# Fitting an antibody Fv to a DUF3168 protein

The chemical problem at this site is to cover nonpolar side chains while satisfying the backbone groups and charges beside them. The target is a DUF3168 domain-containing protein from Eubacteriales, and the surface in question combines a helix, a loop and several strands. All structures here are predictions, and effects on binding are computed from their interfaces, not measured.

Target sequence: MLEIAIKNILDEVTGLEVTPVFGVGEGPFITYTIIPINGGVVKQSQCEVKIIESDFDNALELREKVLKKLDMEDREPSLVDHDIVLRSGLAGGGSLYNDSIQMWEVSCIFIIKWRCK

Starting Fv: VH: QVQLPESGPRLVKPSETLSLTCSVSGESISSSGGAWTWIRQHPGKGLEWIGNIFNNGITYYSPSLKTRLTISIDTSKNQFYLRLNSATAADTAVYYCARFVLIYKKKKKKLETKSVWGQGTTVTVSS VL: DIVMTQSPLSLPVTPGEPASISCRSSQSLLDSSGNNYLDWYLQKPGQSPQLLIYLASNRASGVPDRFSGSGSGTYFTLKISRVEAEDVGVYYCMQLFTTEFTFGQGTKVEIK

A model of the two together, with the target as the first chain:
Amino acid sequence: MLEIAIKNILDEVTGLEVTPVFGVGEGPFITYTIIPINGGVVKQSQCEVKIIESDFDNALELREKVLKKLDMEDREPSLVDHDIVLRSGLAGGGSLYNDSIQMWEVSCIFIIKWRCK
Amino acid sequence: QVQLPESGPRLVKPSETLSLTCSVSGESISSSGGAWTWIRQHPGKGLEWIGNIFNNGITYYSPSLKTRLTISIDTSKNQFYLRLNSATAADTAVYYCARFVLIYKKKKKKLETKSVWGQGTTVTVSS
Amino acid sequence: DIVMTQSPLSLPVTPGEPASISCRSSQSLLDSSGNNYLDWYLQKPGQSPQLLIYLASNRASGVPDRFSGSGSGTYFTLKISRVEAEDVGVYYCMQLFTTEFTFGQGTKVEIK
């Protein structure tokens, strides 16, 4: 499952327990949302990584860790997690302050090309 | 306390659109996490997940209903909706709205699921 | 999509007897952190479902300790150590591993 590979990668680079989009933490916490774009042997999916943190500088620090791993250069070898082989590139993002929970929401959007071994 | 009453017509004619509203109180859809969910239960049968909508507007639908199904949010009214086009007698069921959320406790490195369900509303599709 | 399969589908019990319900998933529900994304619900007659066990083995708030959950990966068990009359109803497992949830077929627990 691409979701497990993404979770494992994000847990490792951030040192947090990353959850699907319906997760909520006490802070900081990170969620992912994966939307299939197309199928086939090499599949394509959109992945939004949302960082929720009260301190904006800390949120940006976490964002840089995620970007360093998932905003891949063409020369980098594909990422492998169990039977998933993937390549990821940055496609968008943004920041907003959520007054209701008193936290920043910093988003990175990736396009992931992936396959099962 | 979060409450999720369902409302809408109890009788729908075949080929018409089944439309339901879930009114959310005690929590704000726009600022809360979690899955805002529709589930149905046919007479004498089990629970069937219909679809999720999240506060970012992304939707996921049951494959069997996907072509007829729309779930949407109105954050100003704190409501979310179910629309199922081209209703047939097979759509007769009790319809529930629900909220599912994974809560992460960083200090314990533990996840907890919480859920809240509406009371359910019976929709009959017949001539 | 992940298919959830419960057994048995019907379970008559005598009060004071133990009960055991199994649930199998078509895919592993275990993540790398050791979480199993499997919840158990009870729907009592005429009521909405209520959460009993979350993430395979944790009792929800207010749930009696006669209820316990176990299992990992693709096979899960709900146990009731001593069934009481108030425990009658239909028990469902539900996976929330993906954003497309699925329920098992349900296990109807009845007295006698």
């Amino acid at each position: 499952m691409l979701e497990i590979a993404i979770k494992n990668i994000l847990d490792e680079v951030t040192g947090l327990e990353v959850t699907p989009v319906f997760g909520v933490g006490e802070g900081p916490f990170i969620t992912y949302t994966i939307i299939p774009i197309n199928g086939g042997v090499v599949k394509q999916s959109q992945c939004e990584v949302k960082i929720i943190e009260s301190d904006f500088d800390n949120a940006l620090e976490l964002r840089e860790k995620v970007l360093k791993k998932l905003d891949m250069e063409d020369r980098e070898p594909s990422l492998v997690d169990h039977d998933i082989v993937l390549r990821s590139g940055l496609a968008g993002g943004g920041s907003l302050y959520n007054d209701s929970i008193q936290m920043w929401e910093v988003s990175c959007i990736f396009i992931i090309k992936w396959r099962c071994k | 306390q979060v409450q999720l009453p369902e409302s809408g017509p109890r009788l729908v004619k075949p080929s018409e659109t089944l439309s339901l509203t879930c009114s959310v109180s005690g929590e704000s859809i726009s600022s809360s996490g979690g899955a805002w969910t529709w589930i149905r239960q046919h007479p004498g049968k089990g629970l069937e997940w219909i679809g999720n909508i999240f506060n970012n507007g992304i939707t996921y639908y049951s494959p069997s209903l996907k072509t007829r199904l729309t779930i949407s949010i109105d954050t100003s009214k704190n409501q979310f909706y179910l629309r199922l086009n081209s209703a047939t007698a097979a759509d007769t069921a009790v319809y529930y709205c629900a909220r599912f959320v994974l809560i992460y406790k960083k200090k314990k490195k533990k996840l907890e699921t919480k859920s809240v369900w509406g009371q359910g509303t019976t929709v009959t599709v017949s001539s | 999509d992940i298919v959830m399969t419960q057994s048995p589908l019907s379970l008559p019990v005598t009060p004071g007897e133990p009960a055991s319900i199994s649930c199998r998933s078509s895919q592993s529900l275990l993540d790398s952190s050791g979480n199993n994304y499997l919840d158990w619900y009870l729907q009592k007659p005429g009521q909405s479902p209520q959460l009993l066990i979350y993430l395979a083995s944790n009792r929800a708030s207010g749930v009696p300790d006669r209820f316990s959950g176990s299992g990992s990966g693709t096979y899960f068990t709900l146990k009731i150590s001593r069934v009481e009359a108030e425990d009658v109803g239909v028990y469902y497992c539900m996976q929330l591993f993906t954003t497309e949830f699925t329920f098992g077929q349900g296990t109807k627990v009845e007295i006698k």

Numbering runs sequentially along each chain. Antibody residues are marked heavy or light, and unmarked residues belong to the target. Each trial is compared with the baseline, the best design up to that point.

## Around Phe22 and the adjoining strand

The first trial combines heavy Y60N with light F101K and is predicted to diminish binding sharply. In the baseline, heavy Tyr60 hydrogen-bonds to the Ile34 backbone, and light Phe101 rests against Phe22. The variant has no reliable docked arrangement to inspect. Asparagine may be too short to reach the strand, and lysine would bring charge to an aromatic contact, but the two effects cannot be separated.

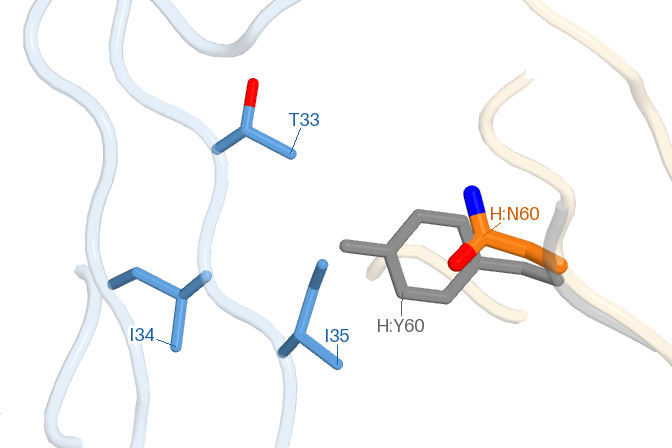
Heavy Y60N laid onto the earlier pose near Thr33, Ile34 and Ile35, with the old side chain gray, the new one orange and target residues blue. In every panel, a dashed line is a polar contact in that particular model; the description keeps to bonds found in a majority of the models.

Heavy G34L with light T99I also scores far below the baseline. Heavy Gly34, in CDR-H1, only grazes Phe22, while light Thr99, in CDR-L3, lies against it. Both replacements add nonpolar bulk, so crowding around the ring is plausible, although the complex is too uncertain to show it.

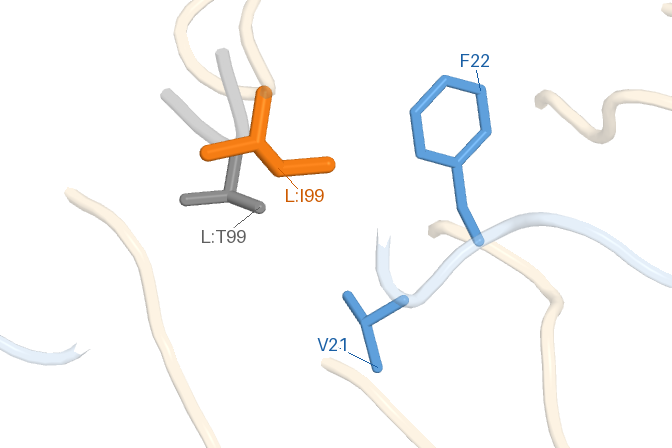
Light T99I beside target Val21 and Phe22.

In CDR-H2, heavy F54L and heavy N56I together are expected to reduce affinity greatly. Heavy Phe54 covers Val21 and Phe22, and heavy Asn56 sits at the fringe of Val21, Thr33 and Glu48. No dependable pose emerges. Branched leucine may fit poorly, or isoleucine may not suit a partly polar rim.

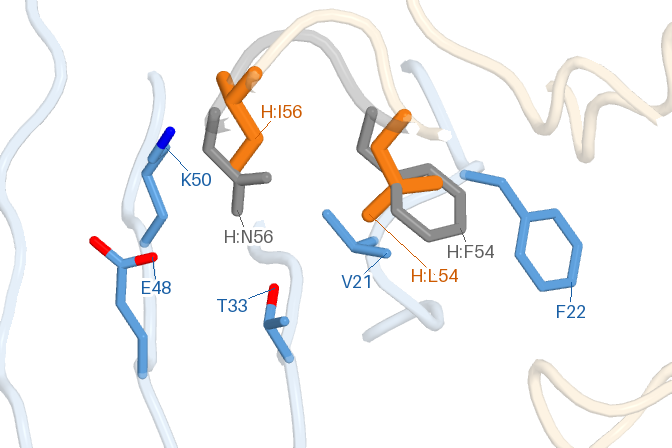
Heavy F54L and N56I with target Val21, Phe22, Thr33, Glu48 and Lys50.

Pairing heavy F54Y with light S33A is predicted to diminish binding. The tyrosine keeps the contacts with Val21 and Phe22, but the alanine has no hydroxyl to maintain the hydrogen bond from light Ser33 to Asp11. Light Phe97 also loses Met1 and light Thr99 loses Phe22, while heavy Ile103 gains Val24. The missing hydrogen bond is one possible cause among several.

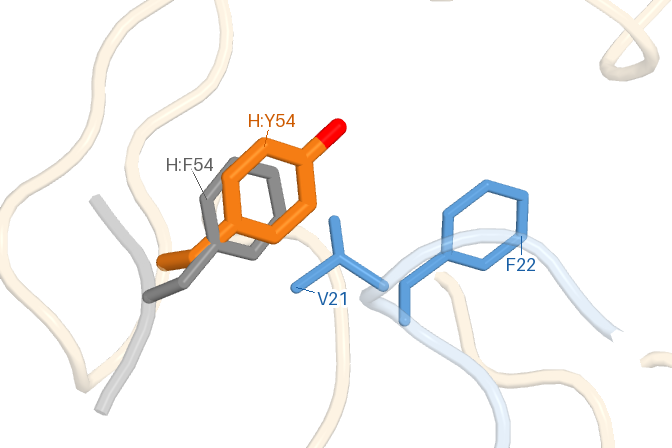
Heavy F54Y next to target Val21 and Phe22.

## CDR-H3 and the helix side

With heavy L102Y and heavy Y104I, the design scores far below the baseline. Both original residues pair with the target backbone: heavy Leu102 at Phe22 and Val24, and heavy Tyr104 at Val24. Their side chains meet Pro20 and Phe22, and Glu17, respectively. Reshaping them may disturb this pairing, though no convincing complex is available to check.

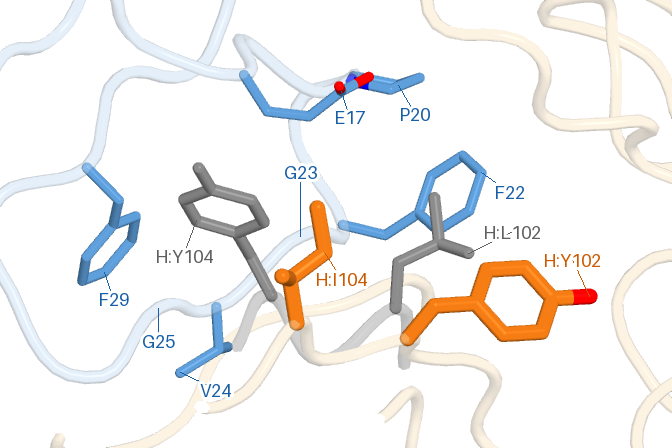
Heavy L102Y and Y104I laid onto the earlier pose near target Glu17, Pro20, Phe22 and Val24.

Heavy K106R plus light S32T leaves predicted affinity about the same. The arginine settles against Pro28, which the lysine only brushes. In CDR-L1, threonine preserves the serine's hydrogen bond to Asn8 and adds some packing there. These extra contacts bring no clear benefit, and the starting design remains the baseline.

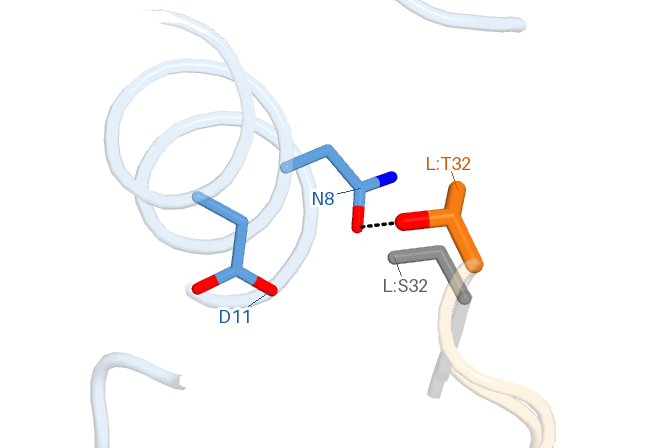
Light S32T with target Asn8 and Asp11.

The next trial, heavy F54M with light S33T, is expected to enhance affinity. Flexible methionine retains the nonpolar contacts with Val21 and Phe22. Where light Ser33 bonds to Asp11, the threonine lies against both Asp11 and Glu17 and hydrogen-bonds to Glu17. Light Tyr37 gains contact with Lys7, while light Phe97 loses Met1. A hydroxyl with a methyl beside it may suit this acidic patch, but neither substitution is isolated. Both enter the baseline.

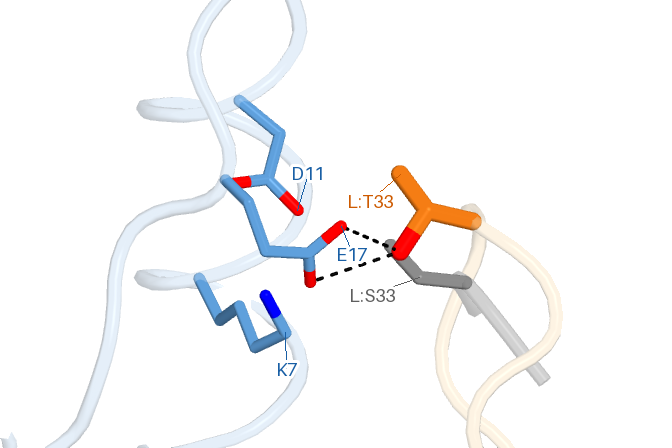
Light S33T among target Lys7, Asp11 and Glu17.

Heavy L111R, accompanied by light S32T, is predicted to diminish binding severely. Heavy Leu111 abuts Glu17, and light Ser32 now engages Asn8 through packing and hydrogen bonds, one involving backbone. The variant cannot be placed with confidence. Since light S32T was tolerated on the earlier baseline, suspicion leans toward the arginine, without proof. A nearby glutamate does not guarantee room for a long cation.

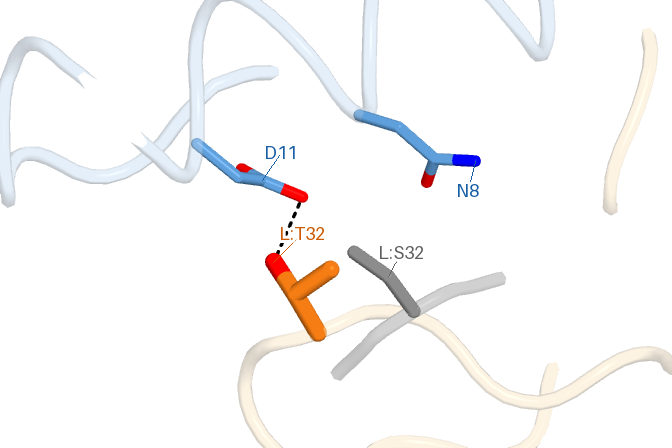
Light S32T beside target Asn8 and Asp11.

## CDR-L3 beside Phe22

On its own, light L96G scores above the baseline and is carried forward. Removing the leucine gives up most of this position's contact with Phe22, and light Thr99 loses the ring too. New contacts appear elsewhere: light Ile2 with Met1, light Phe97 with Lys7, and a hydrogen bond from heavy Lys109 to the Gly15 backbone. Glycine may supply the room or flexibility for CDR-L3 to sit better against the helix.

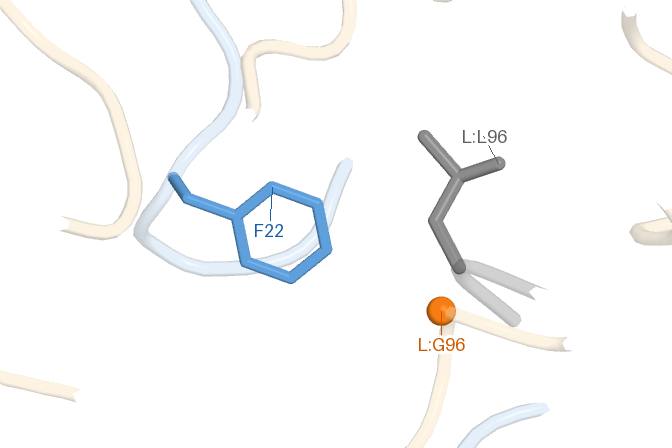
Light L96G next to target Phe22.

## The strand face near CDR-H1 and CDR-H2

Heavy N55Y alone is expected to reduce affinity. The asparagine has no steady partner, whereas the tyrosine hydrogen-bonds to Lys50, and heavy Gly34 gains a backbone bond to Phe22. However, heavy Leu102 loses Thr19, and the hydrogen bonds from heavy Lys109 to Gly15 and from light Tyr37 to Lys7 disappear. The new ring seems to shift the fit at a cost to distant contacts.

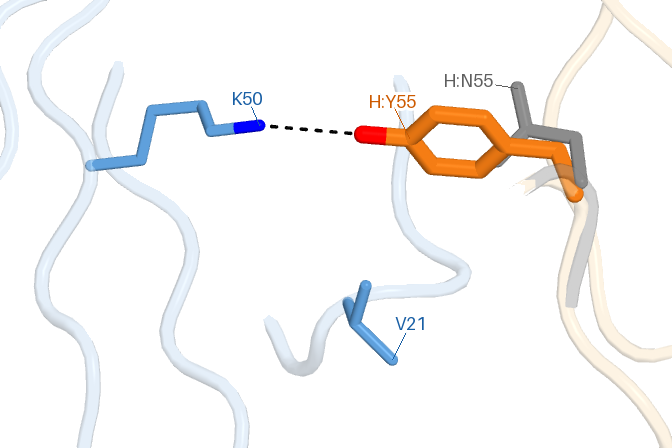
Heavy N55Y with target Val21 and Lys50.

Combining heavy S32Y with the same heavy N55Y is predicted to boost binding. Heavy Ser32 makes no lasting contact, but tyrosine reaches a patch formed by Phe29, Ile52, Ile101 and Glu105. Heavy Tyr55 now leans on Val21, with no bond to Lys50. The backbone bond from heavy Gly34 to Phe22 forms again, and heavy Val101 loses Val24.

Comparison with the previous trial points to heavy Tyr32 as the source of the gain, at least alongside heavy Tyr55. Its ring presumably covers nonpolar surface while its hydroxyl tolerates the polar edge. Both tyrosines join the baseline.

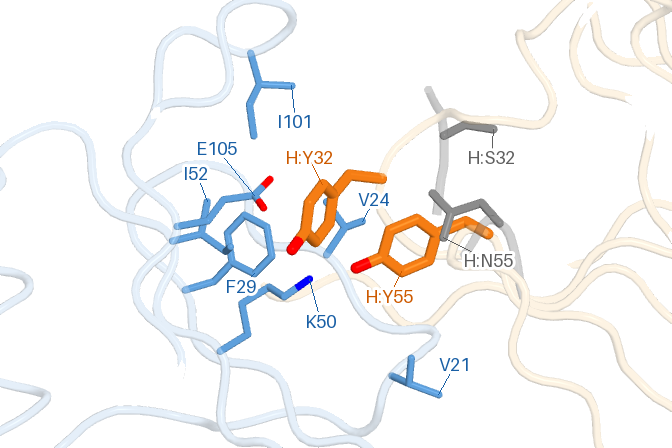
Heavy S32Y and N55Y among target Val21, Phe29, Lys50, Ile52, Ile101 and Glu105.

## Along the target loop

Heavy L102I with light S28M scores level with the baseline and is not retained. Isoleucine reproduces the leucine's contacts with Thr19, Pro20 and Phe22, along with its backbone bonds to Phe22 and Val24. The methionine, like the serine, only skims Met1 and Ile4. Heavy Tyr104 picks up Leu16, but the interface is otherwise much as before.

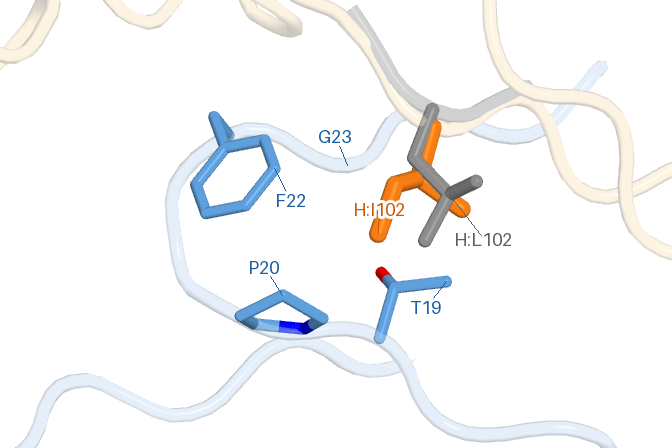
Heavy L102I alongside target Thr19, Pro20, Phe22 and Gly23.

A large reduction in affinity is expected for heavy Y104F with light Y37T. Heavy Tyr104 lies against Glu17 and pairs with the Val24 and Glu26 backbone, while light Tyr37 both flanks and hydrogen-bonds to Lys7. Phenylalanine could in principle keep the backbone bonds, but threonine is probably too short to reach Lys7. With no trustworthy pose, either substitution could be responsible.

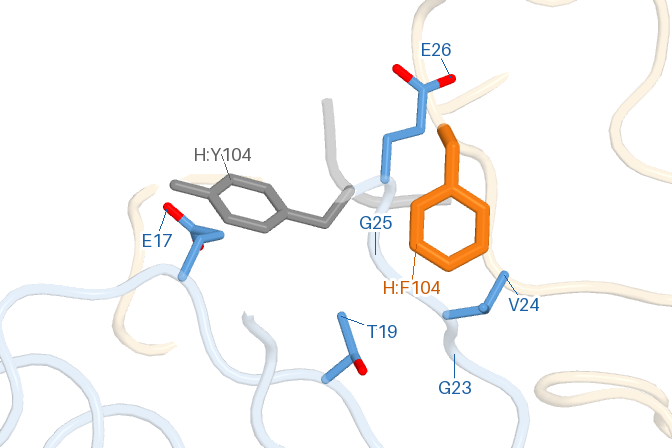
Heavy Y104F laid onto the earlier pose near target Glu17, Thr19, Val24 and Glu26.

## CDR-H2 at the strand edge

The single substitution heavy Y60K is predicted to diminish binding markedly. The tyrosine's hydrogen bond to the Ile34 backbone is gone, and lysine makes only glancing contact with Ile34 and Pro36. Heavy Ile58 also loses Thr33, and light Thr99 loses a backbone hydrogen bond to Glu3. A rigid ring holding a hydroxyl at the right distance seems important here, which also fits the earlier result with asparagine.

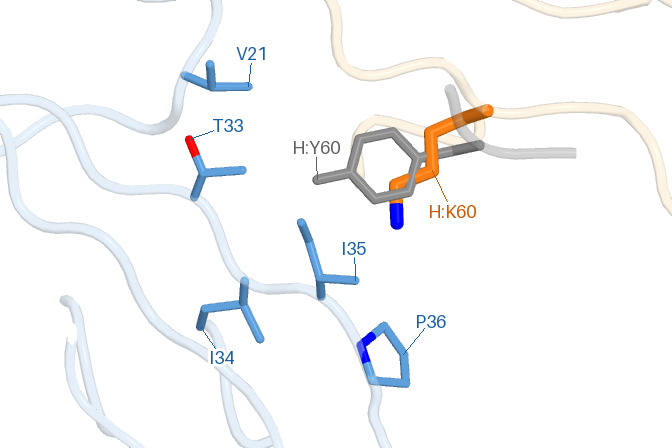
Heavy Y60K near target Thr33, Ile34, Ile35 and Pro36.

Heavy N56D together with light G96D scores far below the baseline. Heavy Asn56 only lightly contacts Val21 and Thr33, as light Gly96 does Phe22, and the variant yields no credible complex. Both substitutions put carboxylates near nonpolar side chains, where shedding water could be costly. Aspartate also refills some of the space that glycine opens.

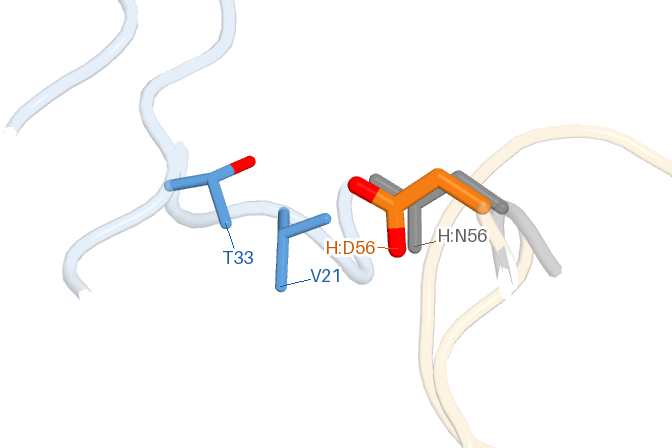
Heavy N56D laid onto the earlier pose beside target Val21 and Thr33.

## What this target wants

The best design carries heavy S32Y, F54M and N55Y with light S33T and L96G. It scores far above the starting Fv, and its interface is predicted with confidence.

Final Fv: VH: QVQLPESGPRLVKPSETLSLTCSVSGESISSYGGAWTWIRQHPGKGLEWIGNIMYNGITYYSPSLKTRLTISIDTSKNQFYLRLNSATAADTAVYYCARFVLIYKKKKKKLETKSVWGQGTTVTVSS VL: DIVMTQSPLSLPVTPGEPASISCRSSQSLLDSTGNNYLDWYLQKPGQSPQLLIYLASNRASGVPDRFSGSGSGTYFTLKISRVEAEDVGVYYCMQGFTTEFTFGQGTKVEIK

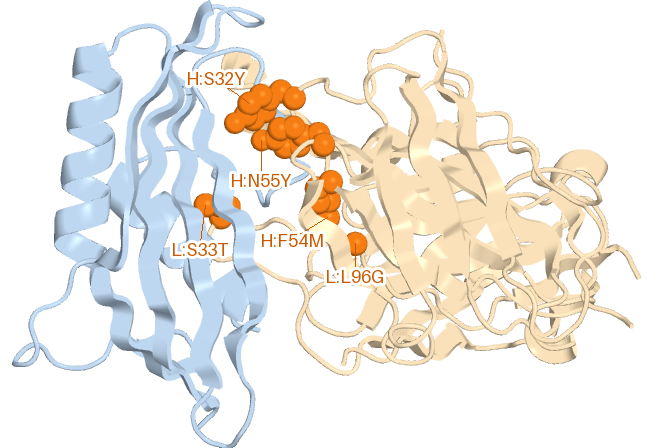
The final complex, with the target pale blue, the binder pale orange and side chains that differ from the start as orange spheres.

The predictions favor a nonpolar surround for Val21 and Phe22, supplied by heavy Ala35, Met54 and Leu102 and light Phe101. Isoleucine also appears to serve at heavy 102. Backbone pairing by heavy Gly34, Leu102 and Tyr104 holds the stretch from Phe22 to Glu26. Tyrosine is favored at heavy 60, to reach the Ile34 backbone, and at heavy 32, to cover the patch around Phe29 and Ile52. Heavy Tyr55 is supported only in company with heavy Tyr32.

On the helix side, the models favor polar partners: light Asp31 and Tyr37 for Lys7, and small hydroxyl-bearing residues at light 32 and 33 for Asn8, Asp11 and Glu17. Glycine at light 96 is preferred to leucine, with light Phe97 lying along the helix.

The clearest thing to avoid is lysine in place of heavy Tyr60. More tentatively, because the evidence comes from paired substitutions, the predictions argue against new charge or crowding near Val21 and Phe22, arginine at heavy 111, and replacing the tyrosines at heavy 104 and light 37.